# Editing an antibody Fv against a multi-ubiquitin domain-containing protein

The target was a multi-ubiquitin domain-containing protein from Pseudomonadota: MSANENAPGQQKAKHIFINGRPTAYDGDTITYTELVALANPGGTTDGVLFSVKYTGPNMSDGSLAEGGSIKLVNGMKFDVSRTNRS

The starting Fv, numbered sequentially along each chain, was the first template: VH: QVQLVQSGAEVKKPGSSVKVSCKASGYTFTDSNYEWVRQAPGQGLEWMGIIDPSFGTTDYNQRFKGRVTITADESTSTAYMELSSLRSEDTAVYYCARANPFEMGTLDLWGQGTLVTVSS VL: DIVMTQTPLSLSVTPGQPASISCRSSQSLDEEYDPLFLHWYLQKPGQSPQLLIYEVSNRASGVPDRFSGSGSGTDFTLKISRVEAEDVGVYYCMQTLEFPFTFGQGTKLEIK

Co-folded model of the target and the binder:
């Protein structure tokens, strides 16, 4: 692998999948809040807790907590779902 | 008992619309996406679109844009596909199928199909 | 759209003999990804399609081990090591890398 890919301040889109939808994301890291917004375009997140689960190439399955973020790898898949409010 | 049960066959005139239902049972409806696939007589499978019922978000095959609408009713665990401005070429069996968001393209449960016949 | 091309479109196989079906995509399904976006379905006569192989090589629940899938890039293969009478039907590959999801044309398998 060449070590000369991204210069500071330049990023390639990451190709990920959110709730079964192919998504090109402009960034190396995505937050819980961004994932929820992409899963629910135009919807409100006020007072709603979401479960964010992920899997990807050569990585263990995991969850992303509210307020968290995760480094993206091409081919990652996210399942964003509503949970009970409390 | 895990199943998808679709509404019955329909005969339609050109220019009308059809709405096919797909009722899920035996599992939590909103844990899955629902995809619609059609098959004209003697032909292969053609993907029409997808809905995530948790959020109501949809994506459509552009070949159908403007004519297909996919919806879901969480309270009845039912997905719907409506195809408008019907043409004779729309004569087909219409299938709904369940997909796991993590296992894209894993349509592991299919409805029995709904024959829609469009004729003058 | 990603065009999926199956060959052959029809085959007739003596029971107990192997069968092989090829599926080619118009673009790679696995650049920096694992090859997870190619699946196989079987539609038996008069029935709905059923999942056979998912994510290139994983057999769906209840699918006998005589079915196997392989491939990468643009070339994928479904193999049946010993064809049985219940295997008759039309086999479809499907890509799920990008919308619209697309199927191959189908391969009709018959017993001779």
């Amino acid at each position: 692998m060449s070590a000369n890919e991204n210069a500071p301040g330049q990023q390639k889109a990451k190709h990920i999948f959110i709730n079964g939808r192919p998504t090109a994301y402009d960034g190396d890291t995505i937050t819980y809040t961004e994932l929820v917004a992409l899963a629910n375009p135009g919807g409100t997140t006020d007072g709603v807790l979401f479960s964010v689960k992920y899997t990807g190439p050569n990585m263990s399955d995991g969850s992303l907590a509210e307020g968290g973020s995760i480094k993206l790898v091409n081919g990652m898949k996210f399942d964003v779902s509503r949970t009970n409010r409390s | 008992q895990v199943q998808l049960v679709q509404s019955g066959a329909e005969v339609k005139k050109p220019g009308s619309s059809v709405k096919v239902s797909c009722k899920a049972s035996g599992y939590t409806f909103t844990d899955s996406n629902y995809e619609w696939v059609r098959q004209a007589p003697g032909q292969g499978l053609e993907w029409m679109g997808i809905i995530d019922p948790s959020f109501g978000t949809t994506d459509y095959n552009q070949r159908f844009k403007g004519r297909v609408t996919i919806t879901a009713d969480e309270s009845t665990s039912t997905a719907y596909m409506e195809l408008s401005s019907l043409r004779s070429e729309d004569t087909a069996v219409y299938y709904c199928a369940r997909a796991n968001p993590f296992e894209m393209g894993t349509l592991d449960l299919w409805g029995q199909g709904t024959l829609v016949t469009v004729s003058s | 759209d990603i065009v999926m091309t199956q060959t052959p479109l029809s085959l007739s196989v003596t029971p107990g003999q192997p069968a092989s079906i090829s599926c080619r995509s118009s673009q790679s399904l696995d650049e920096e990804y694992d090859p997870l976006f190619l699946h196989w379905y079987l539609q038996k006569p008069g029935q709905s399609p059923q999942l056979l192989i998912y994510e290139v090589s994983n057999r769906a629940s209840g699918v006998p081990d005589r079915f196997s899938g392989s491939g990468s890039g643009t070339d994928f293969t479904l193999k049946i090591s010993r064809v049985e009478a219940e295997d008759v039907g039309v086999y479809y590959c499907m890509q799920t890398l990008e919308f619209p999801f697309t199927f191959g044309q189908g391969t009709k398998l018959e017993i001779k």

All structures here were computer models, and the binding outcomes were predicted from them rather than measured.

## Trial 1: light-chain Y33->N

Light-chain Y33, in CDR-L1, rested against target N74 and G75. With asparagine there, predicted binding was essentially unchanged, and the template was kept. The new residue made no lasting contact and the Fv sat differently, suggesting that the ring was dispensable.

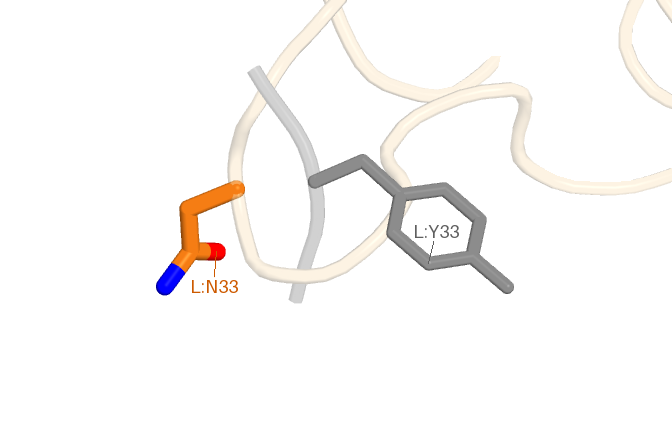
Light-chain Y33->N, with the old binder overlaid on the new pose, the old side chain gray, the new one orange and no target residue (blue in close-ups) near enough to draw. Here and below, any dashes link polar atoms that lie close in one sampled model; a bond that most other predictions lack is treated as absent in the text.

## Trial 2: heavy-chain T57->D and M104->D, light-chain F101->N

Heavy-chain T57 (CDR-H2) touched target P41, while heavy-chain M104 (CDR-H3) lay against target F17, G20, P22 and K77. Light-chain F101 (CDR-L3) grazed target G20.

The edits reduced predicted binding and were dropped. No reliable complex emerged, though placing aspartate against the nonpolar patch around target F17 may have been costly.

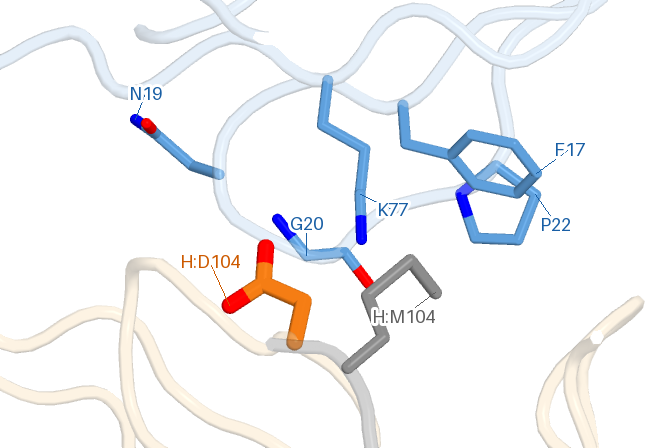
Heavy-chain M104->D, overlaid on the template's pose near target F17, G20, P22 and K77.

## Trial 3: light-chain F37->M, E98->M and F99->S

Light-chain F37 (CDR-L1) leaned on target F17. In CDR-L3, light-chain E98 brushed target P22, and light-chain F99 covered target R21 and P22.

This set was predicted to be very harmful. The Fv could not be placed with confidence, perhaps because the edits removed aromatic rings from neighboring parts of the interface.

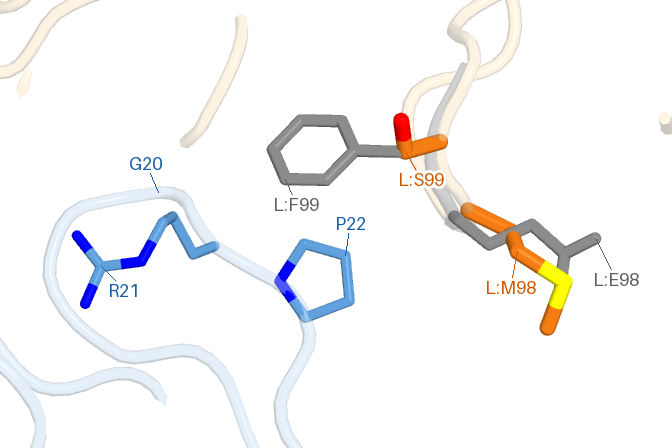
Light-chain F99->S and E98->M, overlaid on the template's pose beside target G20, R21 and P22.

## Trial 4: light-chain Y33->L, D34->F and L97->V

In CDR-L1, light-chain Y33 met target N74 and G75, and light-chain D34 met target P57. Light-chain L97 (CDR-L3) skimmed target F17 and P22.

Predicted binding fell, and the template stayed. The new contacts were uncertain. Losing the tyrosine had been harmless in trial 1, which hints at the other edits, though leucine was never tested alone.

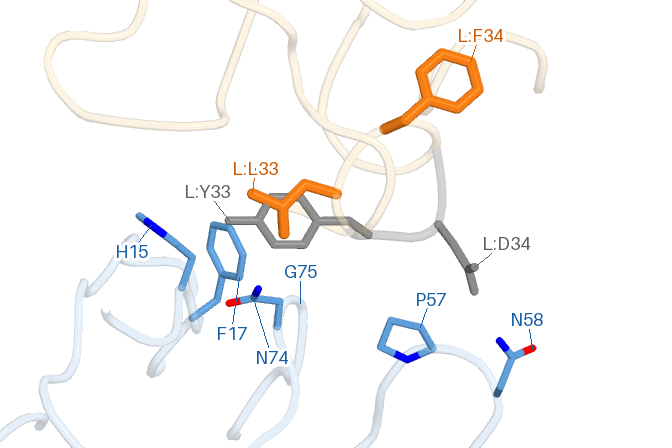
Light-chain Y33->L and D34->F, with target H15, F17, P57, N74 and G75.

## Trial 5: heavy-chain M104->P

Proline replaced the CDR-H3 methionine that reached across target F17, G20, P22 and K77. The edit was predicted to be harmless, but brought no gain and was not kept.

Proline held those contacts except target P22. Light-chain E31 gained a salt bridge to target K12, while heavy-chain F102 lost its backbone hydrogen bond to target K77. A long side chain seemed unnecessary here.

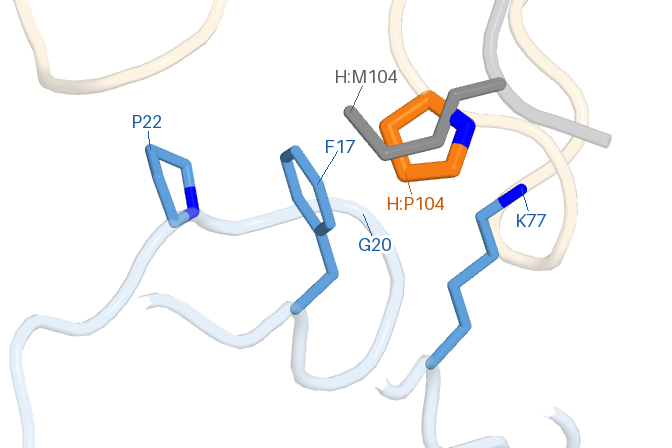
Heavy-chain M104->P among target F17, G20, P22 and K77.

## Trial 6: heavy-chain N33->Y, F55->D and D59->H

Heavy-chain N33 (CDR-H1) hydrogen-bonded to the backbone of target N19. In CDR-H2, heavy-chain F55 nestled among target A39, N40, F50, V80 and R82, and heavy-chain D59 formed a salt bridge with target R21.

Predicted binding was greatly reduced, with no dependable pose. Putting a charge into a partly hydrophobic site while removing a salt bridge could explain the loss.

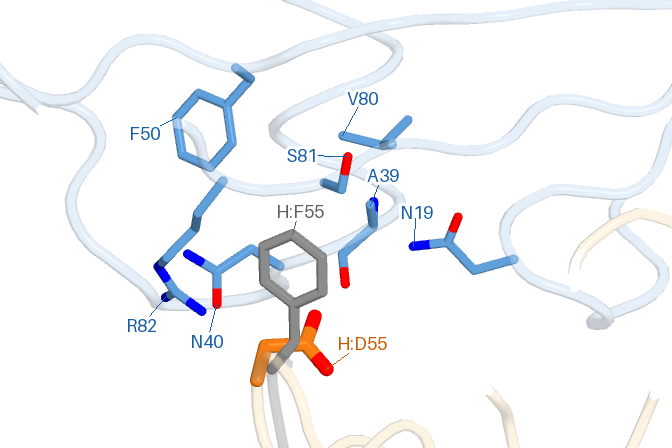
Heavy-chain F55->D, overlaid on the template's pose near target N40, F50, V80 and R82.

## Trial 7: heavy-chain N33->Y, F55->S and T57->D

These edits replaced the asparagine bonded to target N19, the ring beside target F50 and V80, and the threonine against target P41.

Together they sharply reduced predicted binding and left the complex poorly defined. Serine probably could not fill the ring's space, although heavy-chain N33->Y, shared with trial 6, was also a suspect.

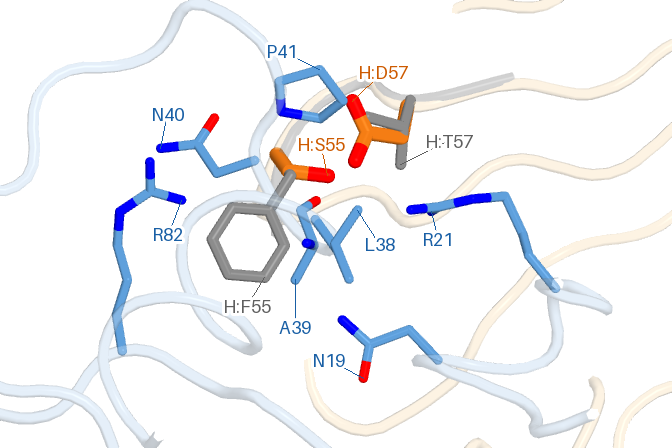
Heavy-chain F55->S and T57->D, overlaid on the template's pose near target A39, N40, P41 and R82.

## Trial 8: heavy-chain D52->Y and F55->R, light-chain Y33->N

Heavy-chain D52 (CDR-H2) hydrogen-bonded to target N19, heavy-chain F55 sat against target F50 and V80, and light-chain Y33 touched target N74 and G75.

The combination was predicted to be strongly harmful and gave no trustworthy structure. Since the light-chain edit had been harmless alone, the bulky tyrosine or charged arginine in CDR-H2 was the likelier cause.

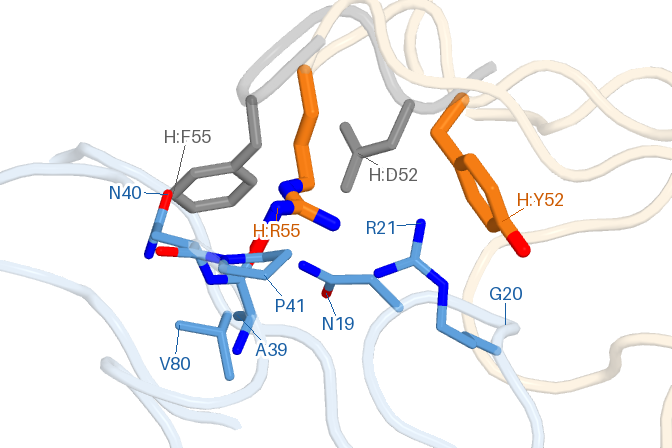
Heavy-chain F55->R and D52->Y, with target N19, R21, N40 and V80.

## Trial 9: heavy-chain S54->D and F55->L, light-chain F37->L

Heavy-chain S54 (CDR-H2) lightly touched target R82. Heavy-chain F55 faced target F50 and its neighbors, and light-chain F37 faced target F17.

Predicted binding dropped steeply, and the contacts could not be read reliably. Leucine may be a poor substitute for a flat ring, or the new aspartate may have been unwelcome near target D79.

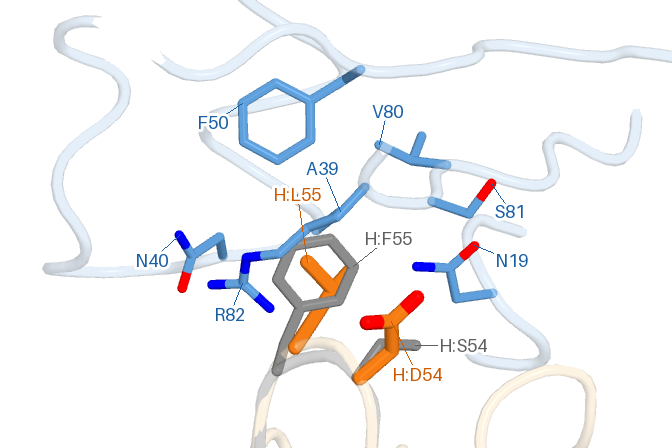
Heavy-chain F55->L and S54->D, overlaid on the template's pose near target F50, V80, S81 and R82.

## Trial 10: heavy-chain D52->N, light-chain E32->D and F99->S

Heavy-chain D52 and light-chain E32 (CDR-L1) hydrogen-bonded to target N19 and N74, respectively. Light-chain F99 lay over target R21 and P22.

A large reduction in predicted binding followed, without a settled pose. Light-chain F99->S, the least conservative edit and also part of trial 3, was the most plausible cause.

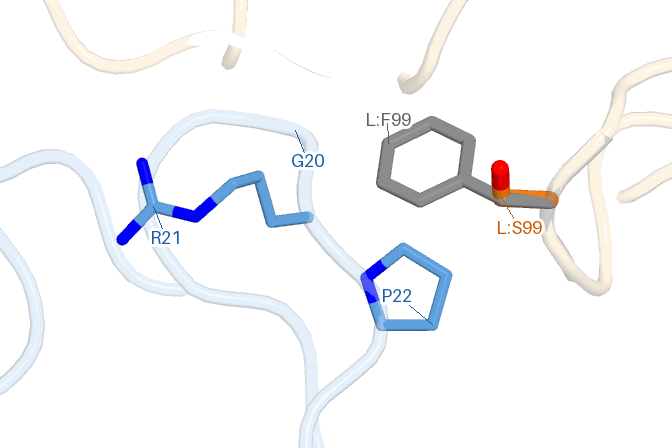
Light-chain F99->S, overlaid on the template's pose beside target G20, R21 and P22.

## Trial 11: heavy-chain F55->Y, D59->S and M104->F

The replaced residues supplied the ring near target F50, the salt bridge to target R21 and the packing around target F17, respectively.

The edits were predicted to be very harmful, so the starting design remained the template. No convincing complex formed in the model. Crowding by the larger side chains or the missing charge may have contributed.

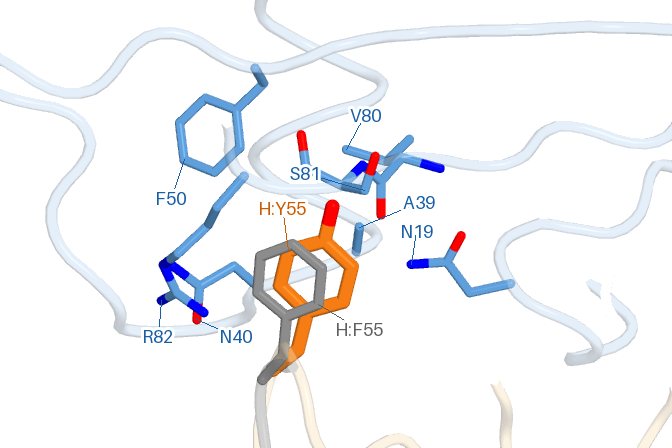
Heavy-chain F55->Y, overlaid on the template's pose near target N40, F50, V80 and R82.

## Trial 12: heavy-chain E103->S, light-chain E32->D and T96->V

Neither heavy-chain E103 (CDR-H3) nor light-chain T96 (CDR-L3) consistently touched the target, while light-chain E32 hydrogen-bonded to target N74. Predicted binding improved, and this variant became the template.

The valine packed against target F17, the serine grazed target F17, G20 and K77, and the shorter aspartate lost the hydrogen bond. Heavy-chain M104 traded target G20 for G75, and heavy-chain F102 lost its backbone bond to target K77. Extra nonpolar contact with target F17 may have helped, but no edit was isolated.

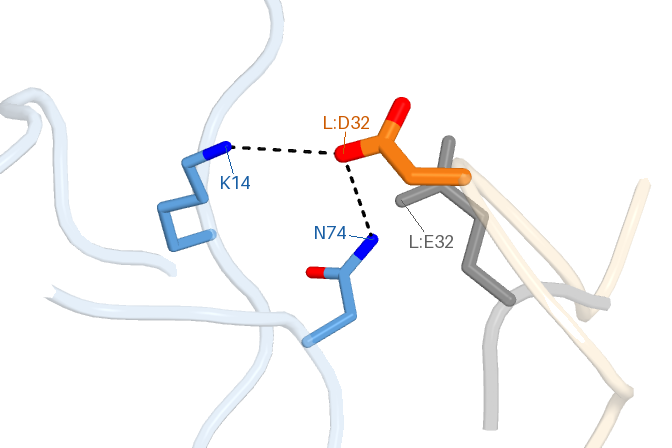
Light-chain E32->D, with target K14 and N74.

## Trial 13: heavy-chain D52->N and S54->R, light-chain L29->F

In the new template, heavy-chain D52 only brushed target N19, and heavy-chain S54 made a backbone hydrogen bond to target R82. Light-chain L29 (CDR-L1) had no stable contact. The edits were predicted to be helpful, and all were carried forward.

Arginine kept the backbone bond and added a salt bridge to target D79, a hydrogen bond to the backbone of target V80 and packing against target S81. The other edited residues gained nothing, making the long, positive side chain the likeliest contributor, though an unproven one.

Elsewhere, heavy-chain F102 regained its bond to target K77, and heavy-chain M104 left target G75 for G20 and P22. Light-chain F37 and V96 lost their packing against target H15 and F17, respectively.

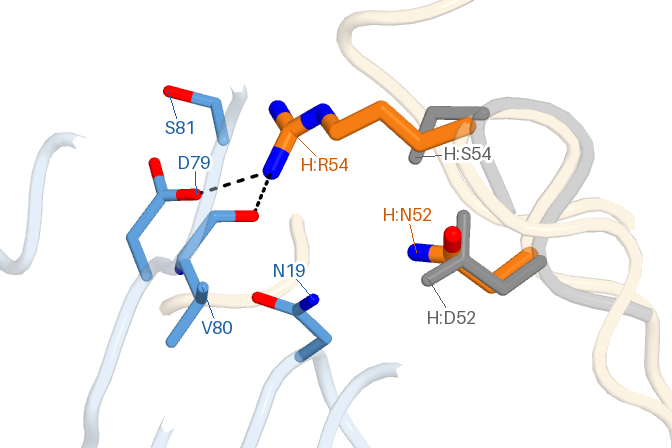
Heavy-chain S54->R and D52->N, with target N19, D79, V80 and S81.

## Trial 14: heavy-chain M104->G

This edit removed the side chain then resting on target F17, G20 and P22. It improved predicted binding and joined the template.

Glycine only skimmed target F17 and K77. Light-chain F37 recovered target H15, while heavy-chain F102 again lost its backbone bond to target K77. The contacts did not clearly explain the gain. Less bulk and a freer backbone may have let the loops settle, which would fit the lack of benefit from rigid proline in the earlier template.

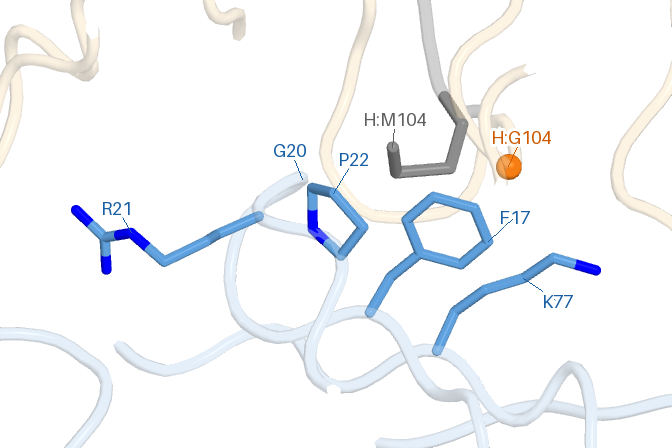
Heavy-chain M104->G near target F17, G20, P22 and K77.

## Trial 15: light-chain F99->Y

Tyrosine added a hydroxyl to the ring covering target R21 and P22. Predicted binding was about the same, and the template kept phenylalanine. The new ring touched the same residues, suggesting that the aromatic face was what mattered.

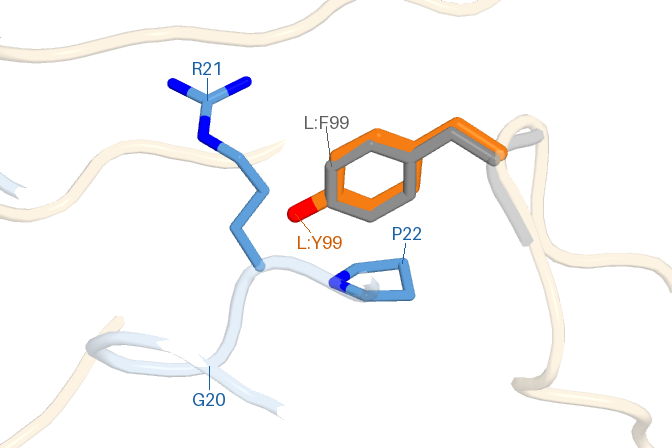
Light-chain F99->Y beside target G20, R21 and P22.

## Trial 16: light-chain F37->N

Light-chain F37 lay against target H15 and F17. Swapping it for asparagine greatly reduced predicted binding, and the edit was discarded.

Asparagine reached only target F17. Light-chain L36 also lost target P57, and light-chain L97 lost target H15. The ring probably both covered this aromatic patch and braced its neighbors, which a small polar group could not do.

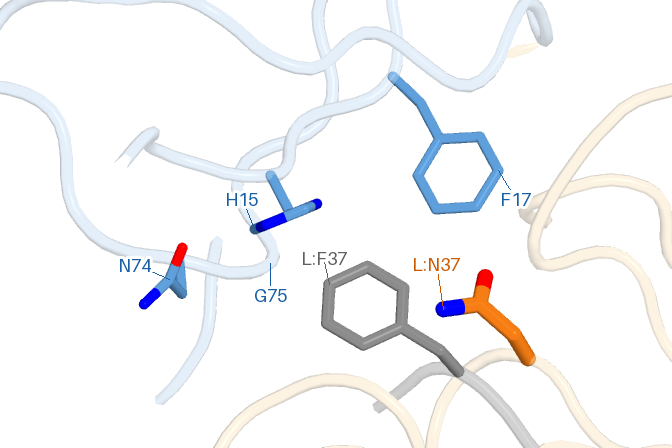
Light-chain F37->N, with target H15, F17, N74 and G75.

## The resulting design

The best design came from trial 14 and carried heavy-chain D52->N, S54->R, E103->S and M104->G with light-chain L29->F, E32->D and T96->V. Its interface was confidently modeled, and predicted binding was greatly improved over the start.

Its sequence was: VH: QVQLVQSGAEVKKPGSSVKVSCKASGYTFTDSNYEWVRQAPGQGLEWMGIINPRFGTTDYNQRFKGRVTITADESTSTAYMELSSLRSEDTAVYYCARANPFSGGTLDLWGQGTLVTVSS VL: DIVMTQTPLSLSVTPGQPASISCRSSQSFDEDYDPLFLHWYLQKPGQSPQLLIYEVSNRASGVPDRFSGSGSGTDFTLKISRVEAEDVGVYYCMQVLEFPFTFGQGTKLEIK

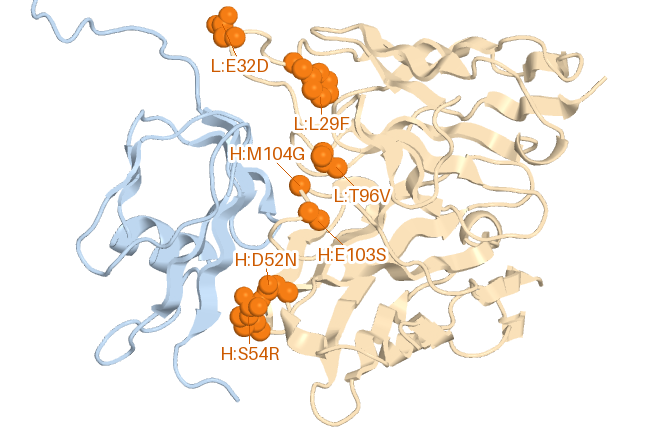
The whole final complex, with the target pale blue, the binder pale orange and side chains that differ from the start as orange spheres.

## What this target wants from a binder

The predictions favored aromatic packing, most clearly from light-chain F37 against target H15 and F17. Phenylalanine or tyrosine suited light-chain position 99, over target R21 and P22. Every replacement of heavy-chain F55, beside target F50 and V80, came with much weaker predicted binding, though always alongside other edits. Heavy-chain F102 spanned target K53 to T55 and K77 to D79, but was never varied.

The favored design also paired opposite charges: heavy-chain R54 with target D79, heavy-chain D59 with target R21, and light-chain D30 and E55 with target K12 and K77. Heavy-chain N33 bonded to the backbone of target N19. None of these was tested alone.

Near target F17, the predictions favored glycine at heavy-chain position 104 and, less certainly, serine at heavy-chain 103 and valine at light-chain 96. They argued against trading the rings at light-chain 37 and 99 or heavy-chain 55 for small polar side chains, and more tentatively against removing the negative charge facing target R21.